Nanobody design against the putative esterase PM0788

The surface that this nanobody covered on PM0788, a putative esterase from Pasteurella multocida, lay mostly near the start of the target sequence shown. It comprised a lysine-rich loop bearing a tyrosine, a helix exposing both polar side chains and leucines, and the loop just beyond it, with a glutamate from later in the chain at one edge. All structures and effects on binding described here were computed, and none was measured.

Target sequence: MIWKKKYTLEQMNLLSQNTAISHLAIQFSAQGENWLEATMPVDQRTIQPMGFLHGGLSVALAETIGSMAGFCCITENQFVLGLEINANHLRPVKQGIVTARATPIHLGTRTQVWQIEIKDQQDQLCCLSRLTLSVGNHE

Starting nanobody: EVQLVESGGGLVQPGGSLTLSCAASGFTFRPYDMAWYRQAPGKKRELVAYILRNGRTAYMKSVKGRFTISRDNAKNSVYLQMNSLRAEDTAVYYCAAHHPYTGEEYWGQGTLVTVSS

Structure prediction before any mutation:
Amino acid sequence: MIWKKKYTLEQMNLLSQNTAISHLAIQFSAQGENWLEATMPVDQRTIQPMGFLHGGLSVALAETIGSMAGFCCITENQFVLGLEINANHLRPVKQGIVTARATPIHLGTRTQVWQIEIKDQQDQLCCLSRLTLSVGNHE
Amino acid sequence: EVQLVESGGGLVQPGGSLTLSCAASGFTFRPYDMAWYRQAPGKKRELVAYILRNGRTAYMKSVKGRFTISRDNAKNSVYLQMNSLRAEDTAVYYCAAHHPYTGEEYWGQGTLVTVSS
Repeated sequence: MIWKKKYTLEQMNLLSQNTAISHLAIQFSAQGENWLEATMPVDQRTIQPMGFLHGGLSVALAETIGSMAGFCCITENQFVLGLEINANHLRPVKQGIVTARATPIHLGTRTQVWQIEIKDQQDQLCCLSRLTLSVGNHE
Repeated sequence: EVQLVESGGGLVQPGGSLTLSCAASGFTFRPYDMAWYRQAPGKKRELVAYILRNGRTAYMKSVKGRFTISRDNAKNSVYLQMNSLRAEDTAVYYCAAHHPYTGEEYWGQGTLVTVSS
């Protein structure tokens, strides 16, 4: 089990209020021993001008879930900051809900690397992302 | 012995105000996040307001702007100021402590708030 912080999904979602997370209606939806999931709607809040899920909003979802997962893997005297994110947009999504799952690639003392898979309601991979977080210490 | 003791509940008219207090003892208070939950008859318990050990707060949508959670680490206490009360706010209110690293959780016995005309 990789989690050092014991937040429930309800607490994660409450802590996301009045942020970009809640404005995009992103919700943390499931957690396992080494993975975290969140959902985001595909609707007027998240589509691009042609009516498909905006690729940048897929990245926003990936950054969100990877950062929360990374935050739950550090101690009280540490913080995480986004360093780099990349994404491959593999399938358009027109409506419904996408689900992101973050899994750890590397949980180091100075860096973390997360893989995020975003899938549509037919369980088809729509976006593959990798997030690098910097781990710092409060001093 | 760990204790969370709520007080300040009672009967109030719609539009009125109440302040709930929760006094903690028997554990080191400062490292815990604190919360107020409520449970109306026949309904599931719901998280009303949360205050992190660093003071950051969050509220359920229906109470935001009306309720204020605060903490006083010197007195080992957490408070819920409830303004503009509505009939749907009627519930037993519970104080809770949550340790974000150990998962340790403590609960009070609850205090009844009734909002009726």

Residues were numbered sequentially along each chain, without an antibody scheme. Each step mutated the template, meaning the best design so far, and was compared with it. The starting nanobody, the first template, reached the target through its three variable loops (CDR1, CDR2 and CDR3) and part of its framework.

Step 1. Three mutations were made together: D33W in CDR1, Y59L in CDR2 and P100E in CDR3. Asp33 had hydrogen-bonded to target Tyr7, the Tyr59 backbone to target Gln17, and the Pro100 backbone to that of target Lys6. The combination was expected to reduce affinity and was dropped. No reliable binding geometry emerged, so the loss could not be traced to any one mutation.

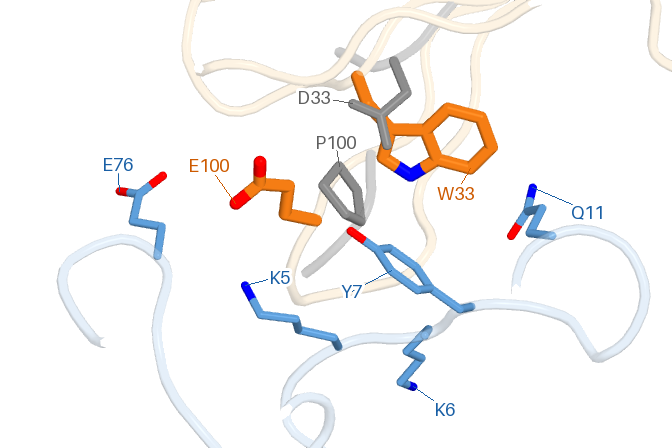
Binder mutations P100E and D33W near target Lys5, Lys6, Tyr7, Gln11 and Glu76, with old side chains in gray, new ones in orange and target residues in blue. In every panel, a dashed line is a polar contact in that particular model; the text follows the consensus of the predictions, so the two can differ.

Step 2. H98M replaced a CDR3 histidine that had hydrogen-bonded to the backbone of target Lys6. By the score, the variant was inferior to the template. Its placement was uncertain, but a methionine side chain cannot donate a hydrogen bond, and losing that link was a plausible cause.

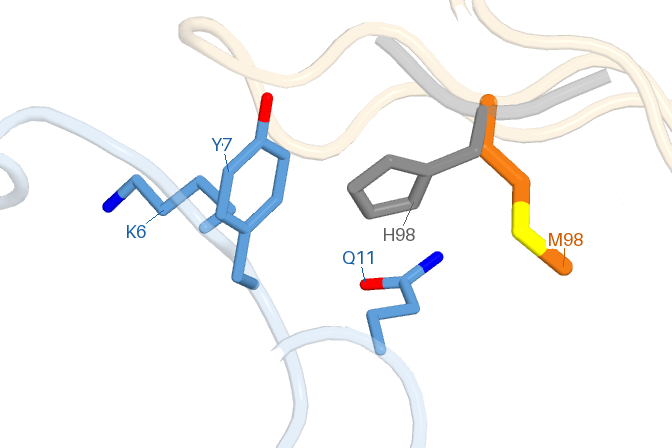
Binder mutation H98M beside target Lys6, Tyr7 and Gln11.

Step 3. The same histidine, with its bond to target Lys6, was exchanged for serine in H98S. A reduction in affinity was expected, and His98 stayed. The model gave no dependable contacts. Serine can form hydrogen bonds, but it may have been too short to reach the target backbone or fill the space of the ring.

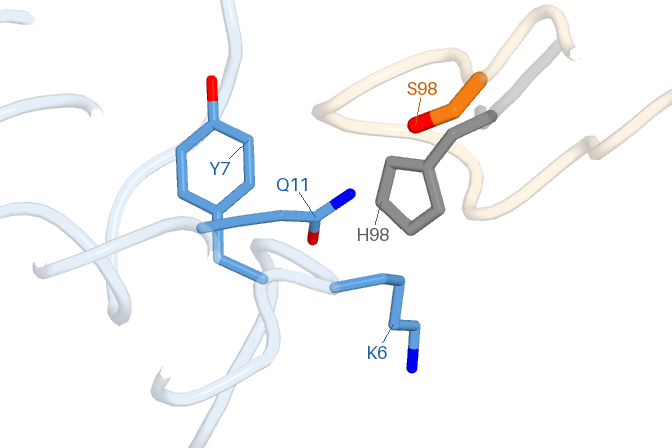
Binder mutation H98S with target Lys6, Tyr7 and Gln11.

Step 4. G103D put an acidic side chain on a CDR3 glycine that had only grazed target Lys6. This design proved inferior by the score and was set aside. Although aspartate might have paired with the lysine, the predicted complex was too uncertain to show such a pair or explain the loss.

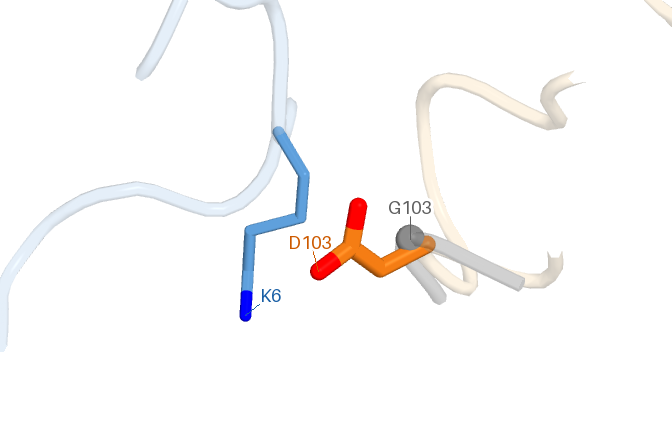
Binder mutation G103D next to target Lys6.

Step 5. H99N altered a CDR3 histidine that had no consistent contact with the target. Predicted affinity was essentially unchanged, and the template was retained. The asparagine could not be placed reliably, though the result suited a position that was contributing little.

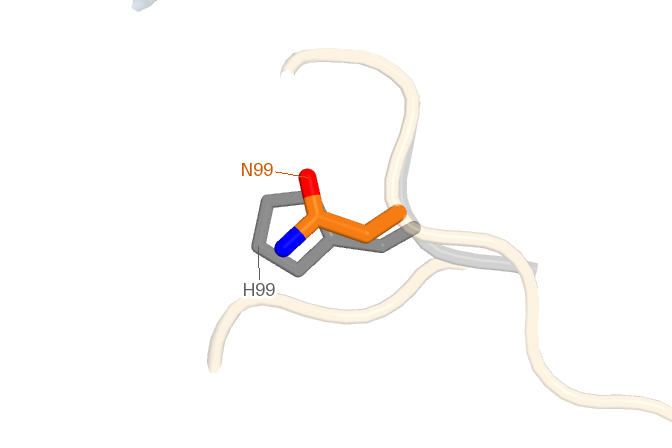
Binder mutation H99N, with no target residue near enough to be drawn.

Step 6. Binder Gly103, at the fringe of target Lys6, became glutamine in G103Q. The mutation was expected to reduce affinity and was not kept. Its contacts remained unresolved. Since both a charged and a neutral replacement had lost ground, added polar bulk or reduced loop flexibility seemed a likelier cause than charge alone.

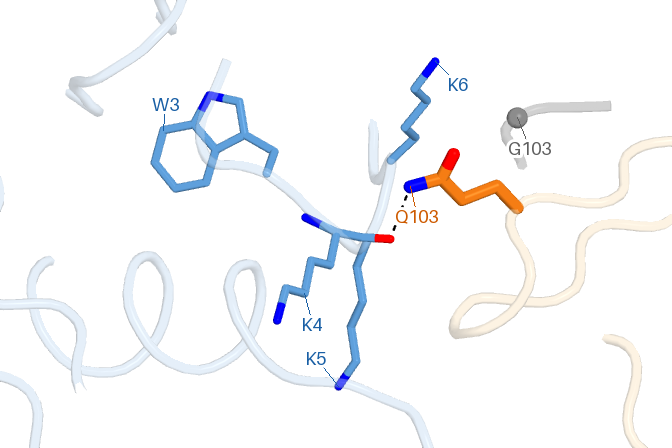
Binder mutation G103Q near target Trp3, Lys4, Lys5 and Lys6.

Step 7. Y101S removed an aromatic ring from CDR3. Tyr101 had rested against target Lys4, Lys5, Thr75 and Glu76 and hydrogen-bonded to the Glu76 backbone. The variant was far superior by the score and became the template. Ser101 only brushed target Lys4, Lys6 and Glu76, while binder His98 gained packing against target Gln11. The contacts alone hardly explained so large a gain; perhaps the bulky ring had kept the rest of the loop from settling.

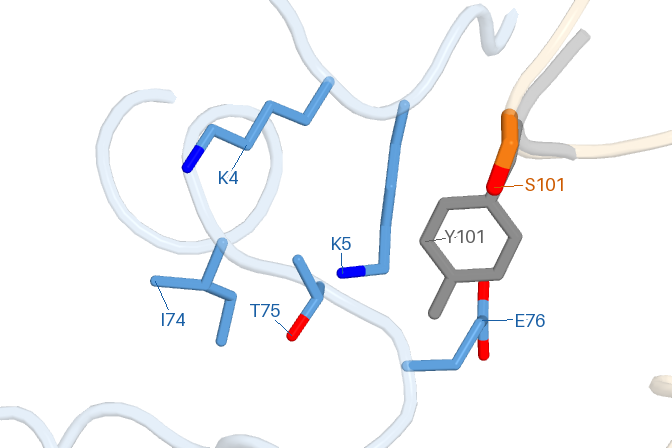
Binder mutation Y101S among target Lys4, Lys5, Ile74, Thr75 and Glu76.

Step 8. S101L placed a larger, hydrophobic side chain where serine had lightly touched target Lys4, Lys6 and Glu76. Affinity was expected to fall sharply, so Ser101 was retained. No trustworthy arrangement was found for the leucine. Taken with the tyrosine result, this suggested that these charged surroundings favored a small polar residue.

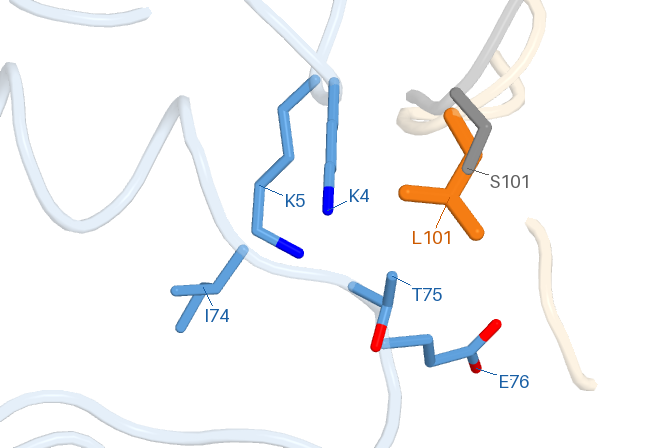
Binder mutation S101L among target Lys4, Lys5, Ile74, Thr75 and Glu76.

Step 9. D33E lengthened by one methylene group the CDR1 side chain that hydrogen-bonded to target Tyr7. The change was expected to enhance affinity and joined the template. Glu33 kept the hydrogen bond and also packed against the tyrosine. The extra reach apparently outweighed any repulsion from the like charge of nearby target Glu76.

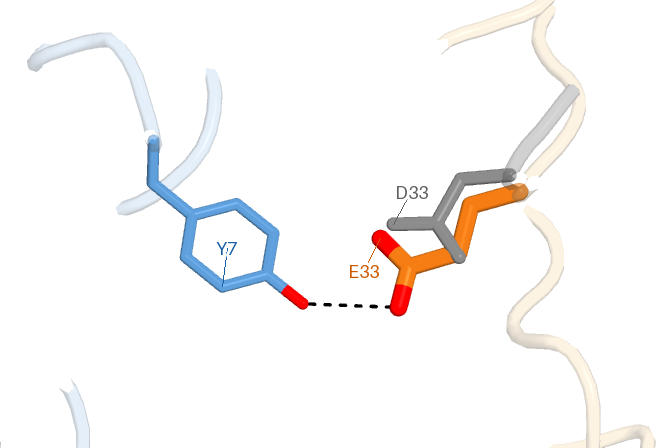
Binder mutation D33E beside target Tyr7.

Step 10. L52M and R56Y in CDR2 were combined with H98Y in CDR3. In the template, Leu52 had scarcely reached target Tyr7 and Leu15, and Arg56 had no stable partner. His98 had bonded to the backbone of target Lys6 and lain against target Tyr7 and Gln11. The triple mutant was superior by the score, and all three mutations were carried forward. Met52 packed against target Leu15 and Phe71, while Tyr56 leaned on Leu15 and hydrogen-bonded to its backbone. Tyr98 preserved the bond to target Lys6 and packed against Lys6 and Gln11, and the backbone of binder Tyr59 gained a hydrogen bond to target Asn18. Fuller burial of the hydrophobic patch around target Leu15 was a plausible reason, though the individual contributions were not separated.

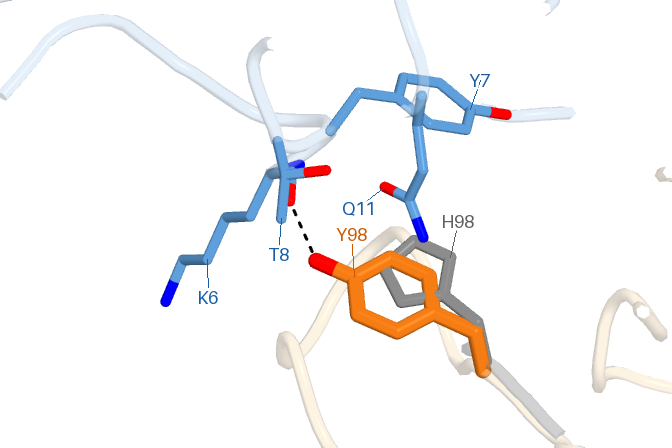
Binder mutation H98Y with target Lys6, Tyr7, Thr8 and Gln11.

Step 11. Y98R substituted arginine for the tyrosine that bonded to the backbone of target Lys6 and packed against Lys6 and Gln11. It was expected to reduce affinity, and Tyr98 remained. Arg98 kept the backbone bond and added a hydrogen bond to target Gln11, but no longer packed against Lys6. Binder Tyr50 and Met52 gained contact with target Tyr7, while Met52 lost target Leu15 and Pro100 lost Tyr7. The variants at position 98 together suggested a preference for a ring that could also donate a hydrogen bond.

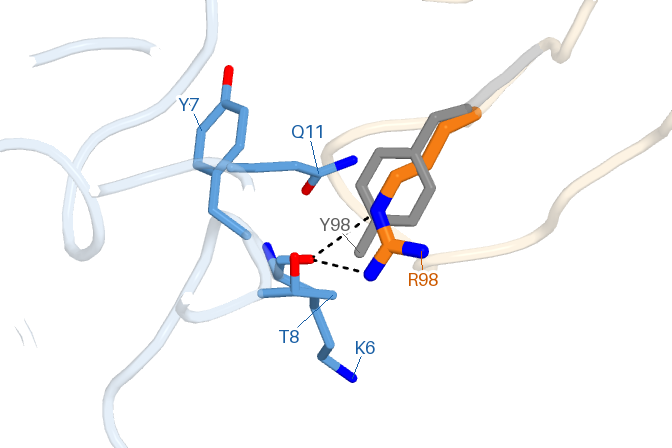
Binder mutation Y98R with target Lys6, Tyr7, Thr8 and Gln11.

Step 12. P100R replaced the CDR3 proline that lay against target Tyr7 and shared a backbone-to-backbone hydrogen bond with target Lys6. The result was inferior by the score and was discarded. Arg100 touched target Lys5, Lys6 and Tyr7 and hydrogen-bonded to the Lys6 backbone and to Gln11, which also gained a bond from binder Tyr37. However, binder Tyr98 lost both its bond and its packing with target Lys6, and binder Tyr59 lost its bond to target Asn18. The rigid proline had probably held the loop in a shape that served its neighbors.

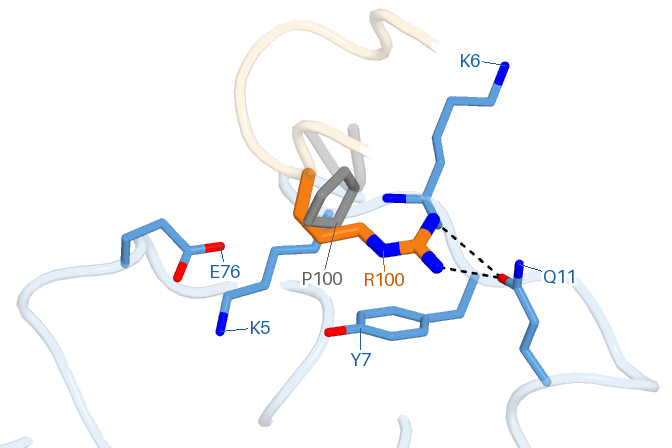
Binder mutation P100R near target Lys5, Lys6, Tyr7, Gln11 and Glu76.

Step 13. Y56V, Y59L and G103N were introduced together. Tyr56 had packed against target Leu15 and bonded to its backbone, the Tyr59 backbone had bonded to target Asn18, and Gly103 had skimmed target Lys6. Lower affinity was expected, so the template stood. Val56 made no lasting contact, and Leu59 only grazed target Leu14, Gln17 and Asn18, although Asn103 packed against target Lys6. The lost CDR2 contacts may have been responsible, but no mutation was tested alone.

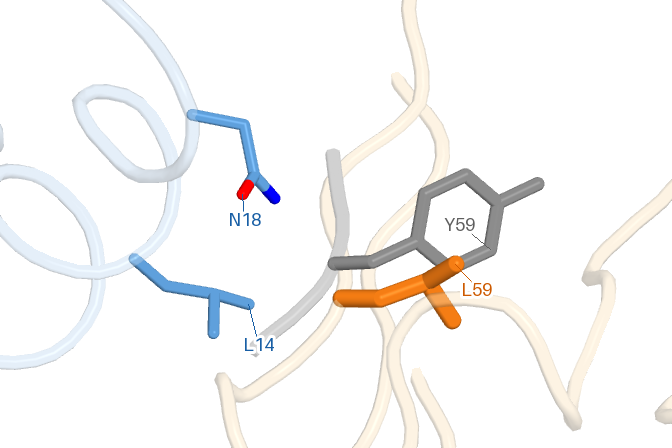
Binder mutation Y59L near target Leu14 and Asn18.

Step 14. E33I, Y50E and P100W changed one residue in each CDR. Glu33 had bonded to and packed against target Tyr7, Tyr50 had covered target Gln11 and Leu15, and Pro100 had engaged target Tyr7 and the Lys6 backbone. By the score this variant was far inferior, and none of it was kept. Its modelled position was unreliable. Removing a hydrogen bond, putting a charge beside a leucine and giving up the proline could each have contributed.

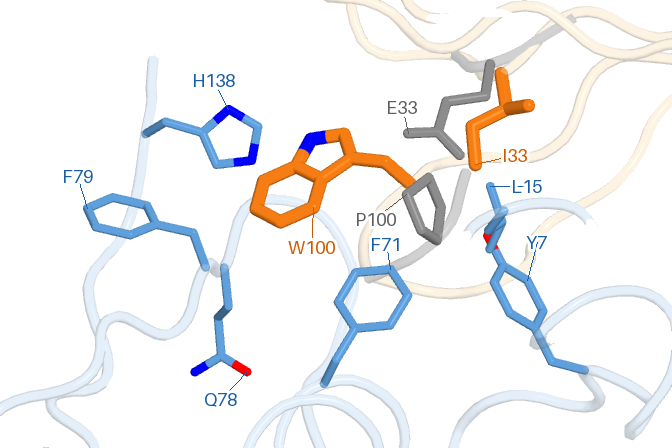
Binder mutations P100W and E33I, with the old binder laid onto the new pose, near target Tyr7, Leu15, Phe71, Gln78, Phe79 and His138.

Step 15. R53T in CDR2 accompanied H99R and G103A in CDR3. Arg53 had made only glancing contact with target Glu76, as had Gly103 with target Lys6, while His99 had no regular partner. The set was expected to enhance affinity slightly and became the template. Thr53 had no persistent contact, but Arg99 formed a salt bridge with target Glu76, and Ala103 packed against target Lys6. Binder Ser101 also gained a hydrogen bond and packing with Glu76. Better pairing of that glutamate may have supplied the small gain, though no single mutation could be credited.

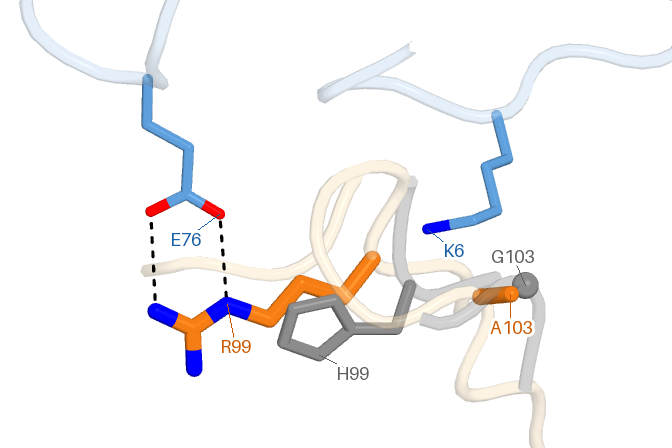
Binder mutations G103A and H99R with target Lys6 and Glu76.

The design from step 15 was the best overall, carrying D33E, L52M, R53T, R56Y, H98Y, H99R, Y101S and G103A. It was far superior to the starting nanobody by the score, and its interface was predicted with confidence.

Final nanobody: EVQLVESGGGLVQPGGSLTLSCAASGFTFRPYEMAWYRQAPGKKRELVAYIMTNGYTAYMKSVKGRFTISRDNAKNSVYLQMNSLRAEDTAVYYCAAYRPSTAEEYWGQGTLVTVSS

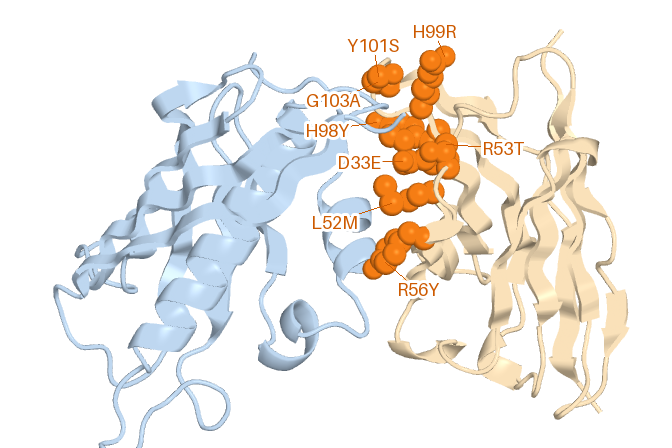
The whole final complex, with the target in pale blue, the binder in pale orange and side chains that differ from the start as orange spheres.

Along the target's lysine-rich loop, the predictions favored a binder that combined hydrogen bonds with close packing. This meant an aromatic hydrogen-bond donor at position 98 and proline at 100, both bonded to the backbone of target Lys6, and glutamate at 33 to reach target Tyr7. Near target Glu76 they favored a small polar residue at 101, where serine gave the largest predicted gain, and more tentatively arginine at 99.

Over the target's helical surface, the favored design packed binder Tyr50, Met52, Tyr56 and Ala58 around target Leu15, with Met52 also reaching target Phe71. Framework Leu47 covered target Glu10, Gln11 and Leu14, and framework Lys64 met target Asn18, although positions 47, 58 and 64 were never varied.

The predictions disfavored bulk at binder position 101, the nonaromatic residues tried at 98, replacement of Pro100, and aspartate or glutamine at 103, where glycine or alanine appeared acceptable. They also gave reason to avoid side chains that, like Arg100, gained contacts of their own while their neighbors lost hold of the target.